# Shaping a nanobody against a DUF306 protein

The target is a DUF306 domain-containing protein from Actinomycetota, possibly a single domain of it.

Target sequence: MHPIIGTWDVSLKTPIGTLSAIYIFSDAGGALTGTASTTSEAVPLAAIDCDGPRVTWRQSVTRPMRLNLDFDVVVDGQTLTGHSRAGRLPRTAVTGTRRATRED

Starting nanobody, numbered sequentially along the chain: DVQLVESGGGLVQAGGSLGLSCAASGTISRINVMGWYRQAPGKQREMVATSLNSGRTKYADSAKGRFTISRDNAKNTVYLQMNSLKPEDTAVYYCNYVPIAIGFIAAEYWGQGTQVTVSS

Predicted complex (target, then binder):
Amino acid sequence: MHPIIGTWDVSLKTPIGTLSAIYIFSDAGGALTGTASTTSEAVPLAAIDCDGPRVTWRQSVTRPMRLNLDFDVVVDGQTLTGHSRAGRLPRTAVTGTRRATRED
Amino acid sequence: DVQLVESGGGLVQAGGSLGLSCAASGTISRINVMGWYRQAPGKQREMVATSLNSGRTKYADSAKGRFTISRDNAKNTVYLQMNSLKPEDTAVYYCNYVPIAIGFIAAEYWGQGTQVTVSS
């Protein structure tokens, strides 16, 4: 079971404040799947790939324009750290903390 | 927050040209889309042209070949050059600013609108 599986509170430091989203990674038949959500929307994670503790995936925004953001993070116990990048635009730092769960 | 200042609307004869501009000020995100939408009387608002701050653009079919969107990232300003104007282009044109964060739309900002009237 990959250490990224579970629920994460993820933060992005933006010019308009810290944005928070909930990331859920699951194992479906040996393949990693995931979703990311805020209070207003949810998006699927695509092309999830693991190289040891390093995990990469893509998220897409379709409105107002299609934009693919590439995430590249490292999982270290209860934290994940890394960045997101949209093409040639500057990278944005990403941090996350594993959410505790009682149903496991 | 972000404030948008639009300019450039007015009255023009068919076949003429008109340029719109919209300057965004305040807290500007690293990834954003700016663009122009329009709404004619009795119709729904429609996209005209959009521009990602990396330079990629998108046009409505009705605008292709006649309208050009451009932007000056140093001034956070988007422009719409409208050529070969037709009476069907008559509408209120709205500037739109959409910051993108963590693959989500963080907010959506609209200008007050500027009237473009194309006389036959």
């Amino acid at each position: 079971m990959h250490p990224i599986i579970g629920t994460w509170d993820v933060s992005l430091k933006t010019p308009i404040g810290t944005l928070s989203a909930i990331y859920i990674f699951s194992d479906a038949g040996g393949a990693l799947t995931g979703t990311a959500s805020t209070t207003s929307e949810a998006v699927p994670l695509a092309a999830i790939d693991c190289d040891g503790p390093r995990v990469t995936w893509r998220q897409s925004v379709t409105r107002p324009m299609r934009l693919n953001l590439d995430f590249d993070v490292v999982v270290d116990g209860q934290t994940l750290t890394g960045h997101s990048r949209a093409g040639r635009l500057p990278r944005t730092a990403v941090t996350g903390t594993r959410r505790a769960t009682r149903e496991d | 927050d972000v404030q948008l200042v639009e300019s450039g609307g007015g009255l023009v004869q068919a076949g003429g040209s008109l340029g719109l501009s919209c300057a965004a000020s305040g807290t500007i995100s690293r990834i954003n889309v700016m663009g122009w939408y329009r709404q004619a009387p009795g119709k729904q608002r429609e996209m005209v042209a959009t521009s990602l701050n990396s330079g990629r653009t998108k046009y409505a079919d009705s605008a292709k070949g006649r309208f050009t969107i451009s932007r000056d990232n140093a001034k956070n300003t988007v422009y719409l050059q409208m050529n070969s104007l037709k009476p069907e282009d008559t509408a209120v044109y709205y500037c739109n600013y959409v910051p993108i964060a963590i693959g989500f739309i963080a907010a959506e900002y609209w200008g007050q609108g500027t009237q473009v009237t194309v006389s036959s």

All structures and outcomes here come from comparing computer predictions of the complex, and none has been measured.

## CDR2 and the target loop around M65

Step 1 makes two replacements in the binder, T50→K + L52→F. Both original residues rest against target M65, and L52 also reaches target L67. Predicted binding is weaker, so the starting design remains the running best. The variant cannot be placed on the target with confidence. A charge and a bulky ring may fit this hydrophobic patch poorly, but their effects cannot be separated.

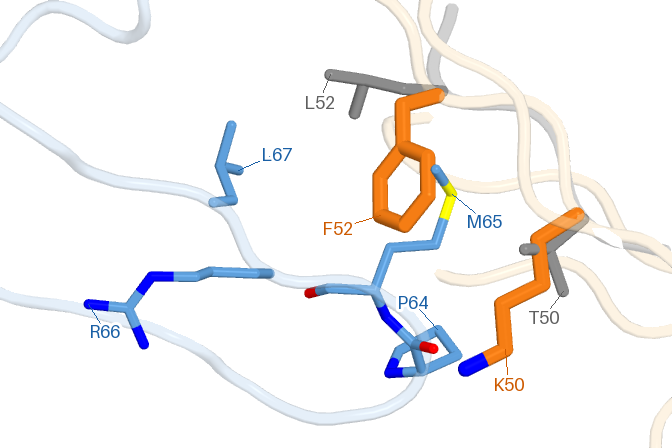
T50→K + L52→F overlaid on the earlier pose near target M65 and L67, with old side chains gray, new ones orange and target residues blue. These views use one predicted model apiece and draw its polar contacts as dashes; the text follows the consensus of the predictions, so the two can differ.

Step 2 reverses a charge with K58→D, where the lysine only grazes target P64 and M65. Predicted affinity holds about level, and the running best keeps K58. The aspartate lies against target M65. Elsewhere, binder N53 gains contact with target L89, while binder R30 loses its hydrogen bond to the backbone of target R91, changes that may offset each other.

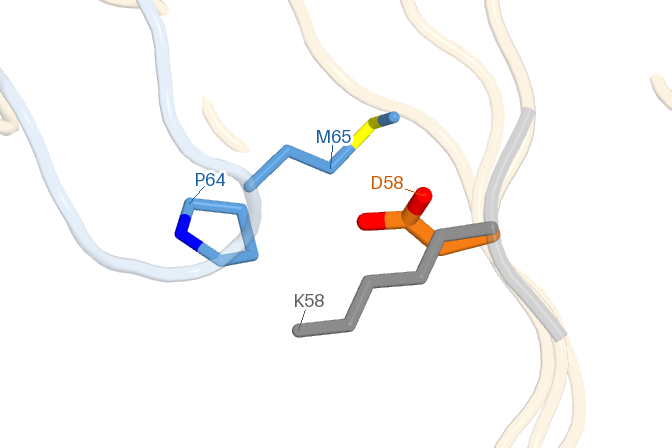
K58→D beside target P64 and M65.

## Along CDR3

Step 3, A101→W, puts a large ring in place of a methyl group that touches target L19. There is little change in predicted binding, and alanine stays. The tryptophan reaches target L12 and T14 as well as L19, so added contact does not by itself bring a gain.

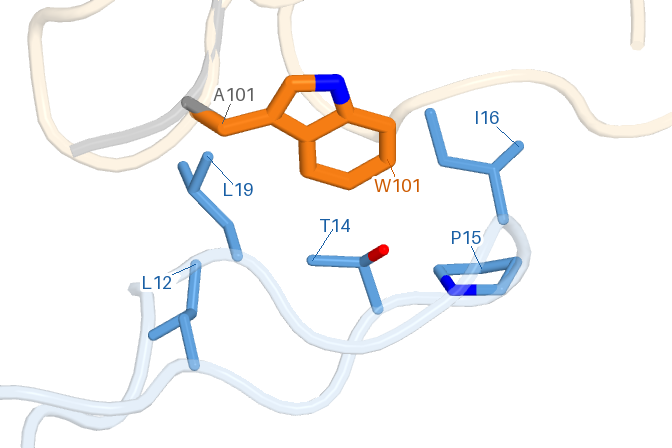
A101→W with target L12, T14 and L19.

Step 4 tries the flexible A101→M at the same contact with target L19. Predicted affinity is again about the same, leaving the running best unchanged. Methionine meets target T14 and L19. Since three very different side chains fare alike, this position seems to have room to spare.

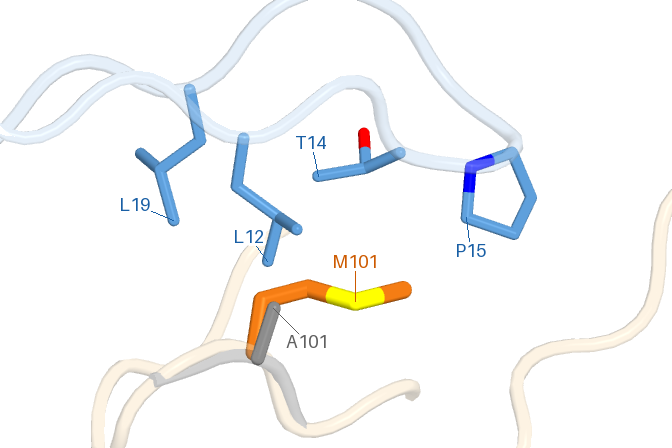
A101→M with target T14 and L19.

Step 5, E108→D, shortens a side chain that forms a salt bridge with target R63. Predicted binding hardly moves, and glutamate is retained. The aspartate makes no lasting target contact, which suggests that the direct bridge is dispensable, at least while the position stays acidic.

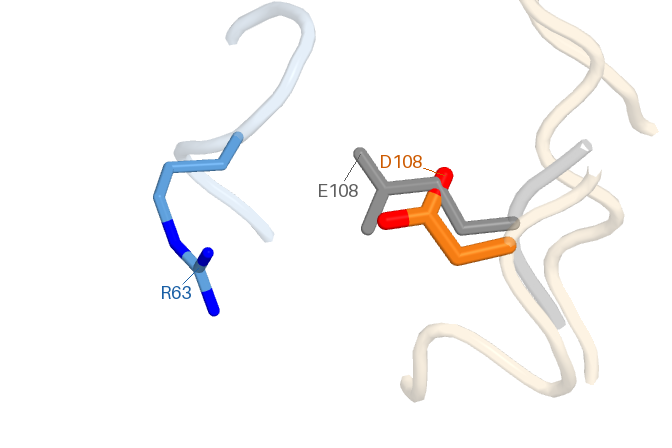
E108→D near target R63.

Step 6 combines V98→L + F104→K. The valine touches target P64, while the phenylalanine spreads across target A21, A36, S37, T38, E41 and V43. Predicted affinity decreases, and the pair is dropped. No reliable bound arrangement emerges. Trading a broad ring for a charged chain could be costly, though the larger residue at 98 may also contribute.

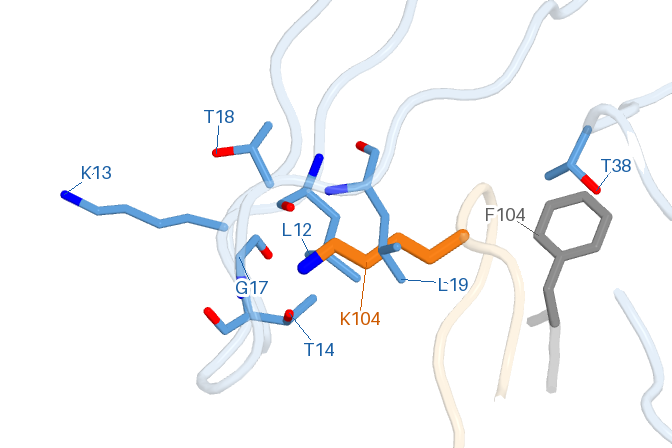
F104→K overlaid on the earlier pose, with target L12, T14, L19 and T38.

In step 7, I100→P replaces an isoleucine lying against target V61 and L67. The result is weaker predicted binding, so I100 stays. The variant's placement is too uncertain to read contacts from. Proline restricts the backbone and removes the branched side chain, and either change might unsettle CDR3.

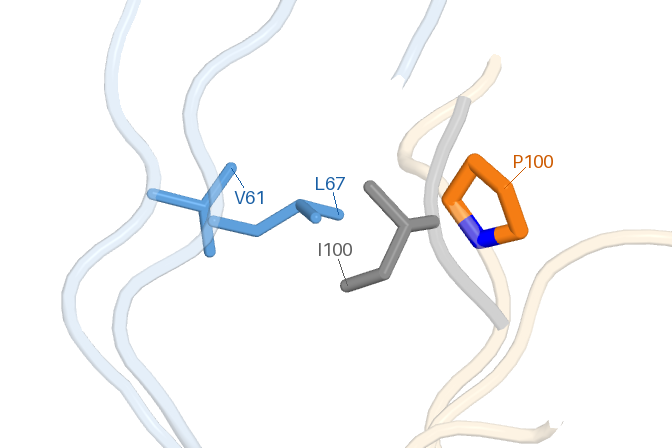
I100→P overlaid on the earlier pose beside target V61 and L67.

## CDR1 and the target loop around P15

Step 8 is S29→M, at a serine that only brushes target P15. Predicted affinity increases, and this variant becomes the running best. The methionine settles against target T14 and I16. Its longer, nonpolar side chain probably covers surface that the short, polar serine cannot reach.

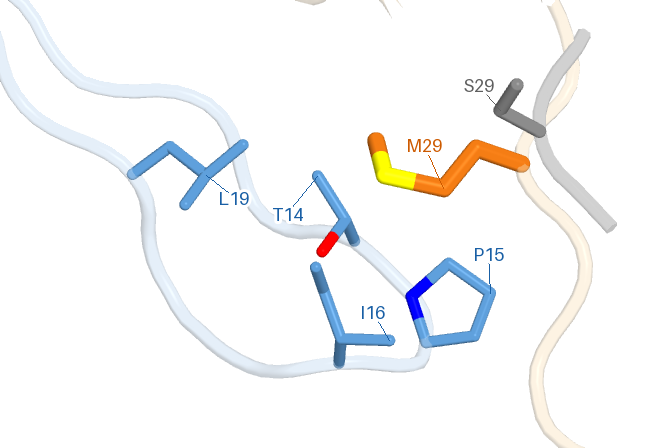
S29→M with target T14, P15 and I16.

## The target's strands and neighbouring loops

Step 9, F104→L, keeps a hydrophobic side chain but removes the ring covering target A21, A36, S37, T38, E41 and V43. Binding is predicted to be weaker, and F104 is kept. Of that patch, leucine holds only T38 and V43. Binder I105 and E108 also lose target R63, and binder R30 loses target P90, although contacts form elsewhere with target L19 and Q59. The flat ring probably both covers its patch and helps position the rest of CDR3.

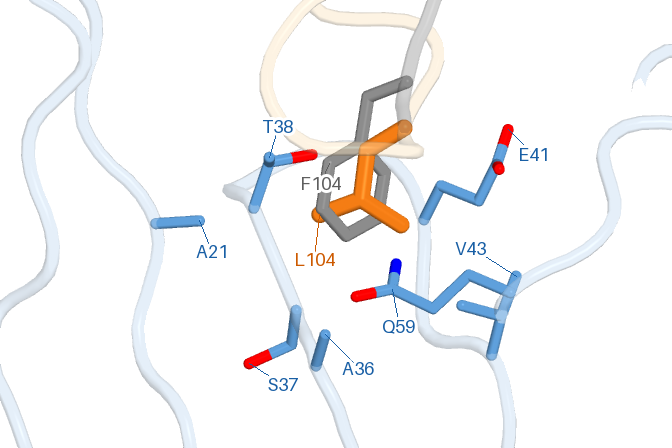
F104→L with target A36, T38, E41 and V43.

Step 10, K58→R, preserves the charge of a lysine at the fringe of target P64 and M65. Predicted affinity is essentially unchanged, so arginine is not adopted. It donates a hydrogen bond to the backbone of target P64, while binder R30 loses contact with target P90. Taken with step 2, this suggests that the sign of the charge at 58 matters little.

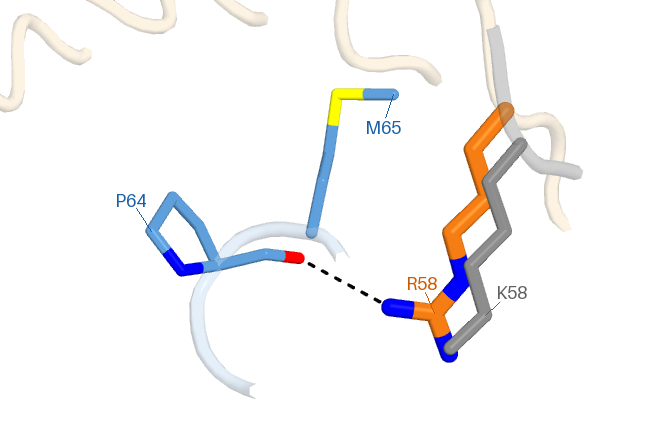
K58→R beside target P64 and M65.

Step 11 moves a side-chain branch with I102→L. In the running best, the isoleucine sits among target S11, L12, L19, Y23 and F71. Predicted binding is stronger, and L102 joins M29 in the running best. Leucine contacts target V10, L12, S20 and F71, and its backbone hydrogen-bonds to target Q59, as that of I102 does in the starting design. Binder R30 loses target P90. Because the two side chains are the same size, the gain likely reflects a better match of shape to this largely hydrophobic pocket.

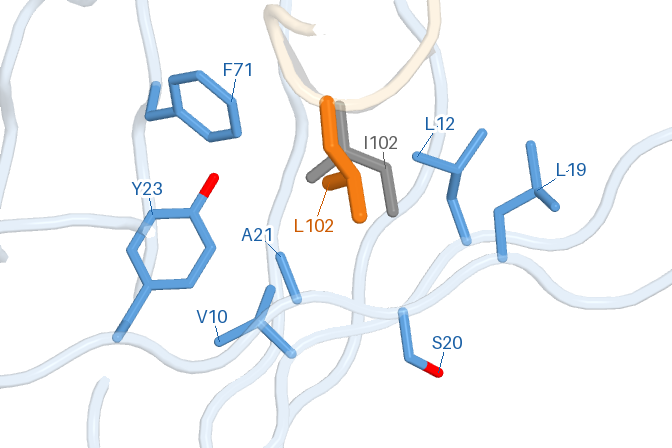
I102→L among target V10, L12, S20 and F71.

Step 12 changes the next binder residue, G103→D. The glycine has only glancing contact with target Q59, V61 and L69. Predicted affinity decreases sharply, and glycine stays. No dependable pose is found for the variant. Aspartate may force a charge into a tight, mostly nonpolar space, or disfavor a backbone shape that glycine allows. A residue with little contact can still be hard to replace.

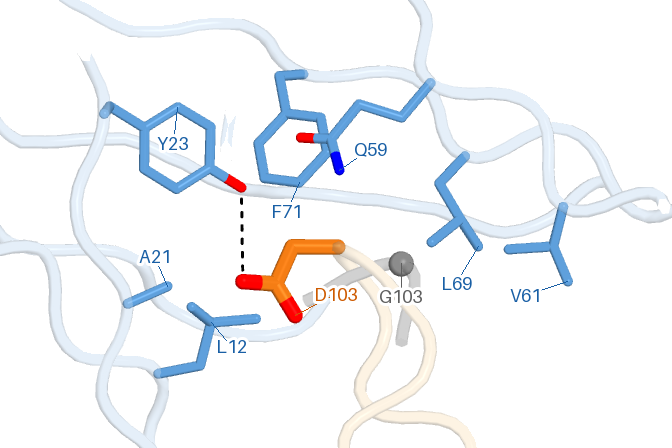
G103→D with target Q59, V61 and L69.

## Around target R63

Step 13, I105→H, puts a polar ring where isoleucine leans on target R63. Predicted binding is comparable, and the running best keeps I105. Histidine touches target E41 and R63, hydrogen-bonding to the former through both its side chain and its backbone, and to the backbone of the latter. These bonds may do little more than repay the cost of taking polar groups out of water.

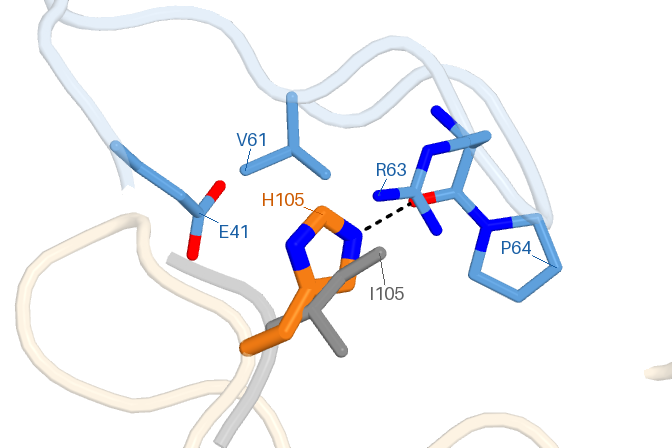
I105→H with target E41 and R63.

Step 14, E108→V, removes the acid that pairs with target R63. Affinity is predicted to decrease, so the replacement is discarded. Valine finds no stable contact, and binder I105 also loses its hold on target R63. The missing salt bridge is an incomplete explanation, since aspartate lacks it too without penalty. A nearby negative charge may be what helps, or the branched valine may shift the loop.

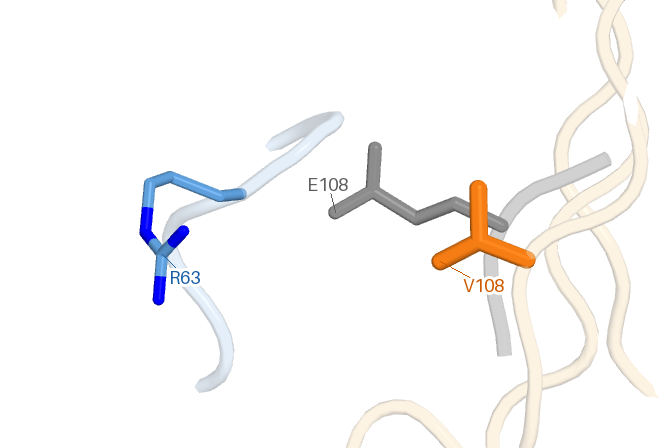
E108→V near target R63.

## The CDR2 and CDR3 sides of the interface

Step 15 is N53→S, at an asparagine that just skims target L89. No clear change in predicted affinity follows, and N53 remains. Serine is similarly peripheral, which may explain the tolerance. New contacts from binder M29 to target L19 and from binder R30 to target P90 bring no evident benefit.

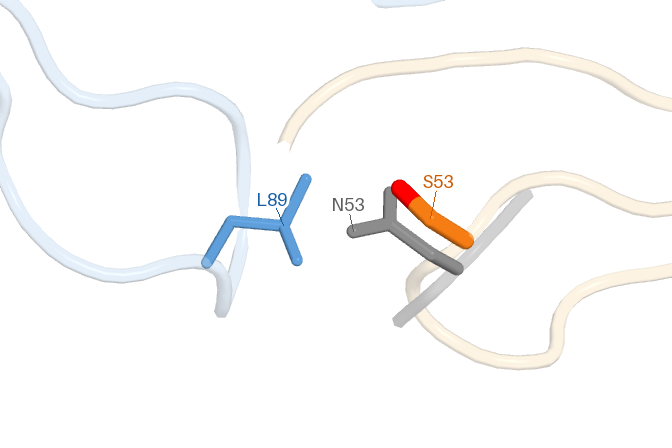
N53→S beside target L89.

Step 16 pairs K58→D + A106→I. The lysine makes only faint contact with target P64 and M65, as does the alanine with target L19. Together they give stronger predicted binding, and both enter the running best. Isoleucine now rests against target L19, while aspartate scarcely reaches target M65. K58→D alone is neutral in step 2, which points to the new hydrophobic contact as the likelier cause, although A106→I is not tested by itself.

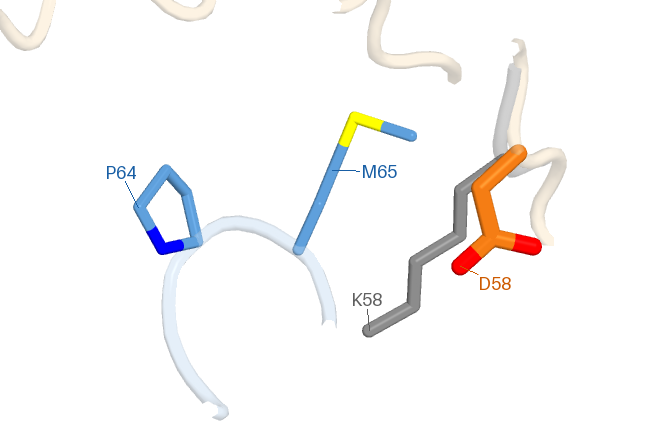
K58→D with target P64 and M65.

Step 17 makes L52→E + L102→F. Binder L52 lies on target M65 and L67, and binder L102 occupies the pocket of target V10, L12, S20 and F71. Predicted binding is far weaker, so both leucines stay. Glutamate retains only target L67, and binder T50 and I31 lose target M65 and L89, respectively. Phenylalanine keeps the pocket contacts and adds target S11, L19 and A21. A charge on a hydrophobic patch, a crowded pocket or both could be responsible.

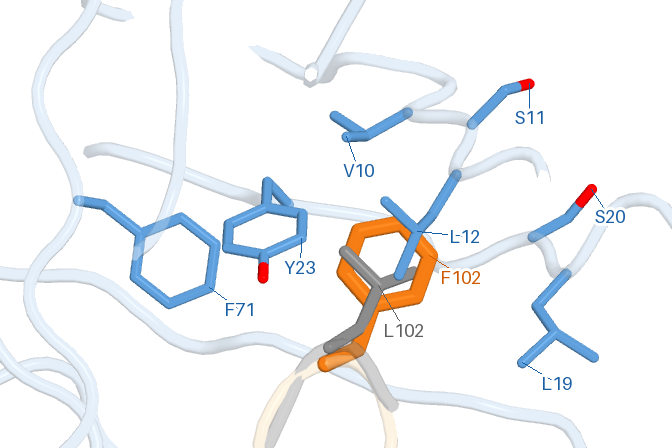
L102→F among target V10, L12, L19, S20 and F71.

Step 18 combines N53→Q + F104→Y. In the running best, the asparagine now sits against target L89, and the phenylalanine covers target A36, S37, T38, E41 and V43. A large decrease in predicted affinity follows, and neither replacement is kept. Glutamine has no persistent contact, and tyrosine holds only target T38. Binder L102 also trades target V10 for L19. The added hydroxyl may displace the ring and shift CDR3, but the loss cannot be assigned to either replacement alone.

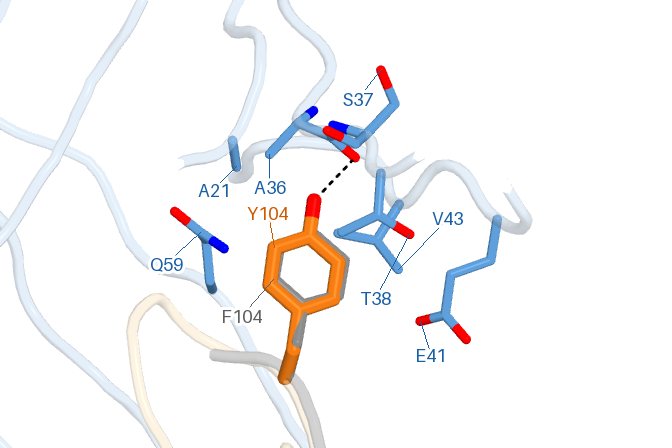
F104→Y with target A36, T38, E41 and V43.

## The whole interface

The best design overall carries S29→M + K58→D + I102→L + A106→I. Its predicted binding is far stronger than that of the starting nanobody, and its interface is modelled with confidence.

Final sequence: DVQLVESGGGLVQAGGSLGLSCAASGTIMRINVMGWYRQAPGKQREMVATSLNSGRTDYADSAKGRFTISRDNAKNTVYLQMNSLKPEDTAVYYCNYVPIALGFIIAEYWGQGTQVTVSS

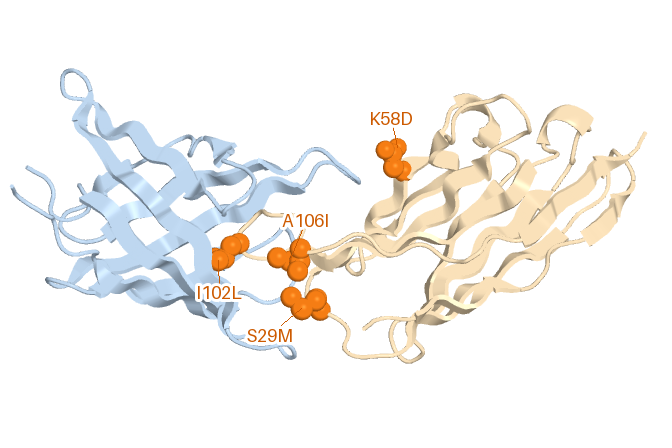
The final complex, with the target pale blue, the binder pale orange and the side chains that differ from the start as orange spheres.

Against this target, the predictions favor well-fitted hydrophobic side chains, especially in CDR3. They prefer leucine at binder position 102, in the pocket around target V10, L12 and F71, followed by glycine at 103 and phenylalanine at 104, whose ring covers the patch around target T38 and V43. Isoleucine suits binder position 100 beside target V61, and probably 106 beside target L19. In CDR1, methionine at 29 is favored for reaching target T14 and I16. The best design also keeps binder T50 and L52 on target M65, and an acid at binder position 108 near target R63.

The predictions disfavor proline at binder position 100, aspartate at 103, leucine at 104 and valine at 108. They also disfavor T50→K + L52→F, V98→L + F104→K, L52→E + L102→F and N53→Q + F104→Y, each judged only as a pair. Binder positions 53, 58, 101 and 105 tolerate the single replacements tried, but extra contacts or hydrogen bonds there bring no clear increase in predicted affinity.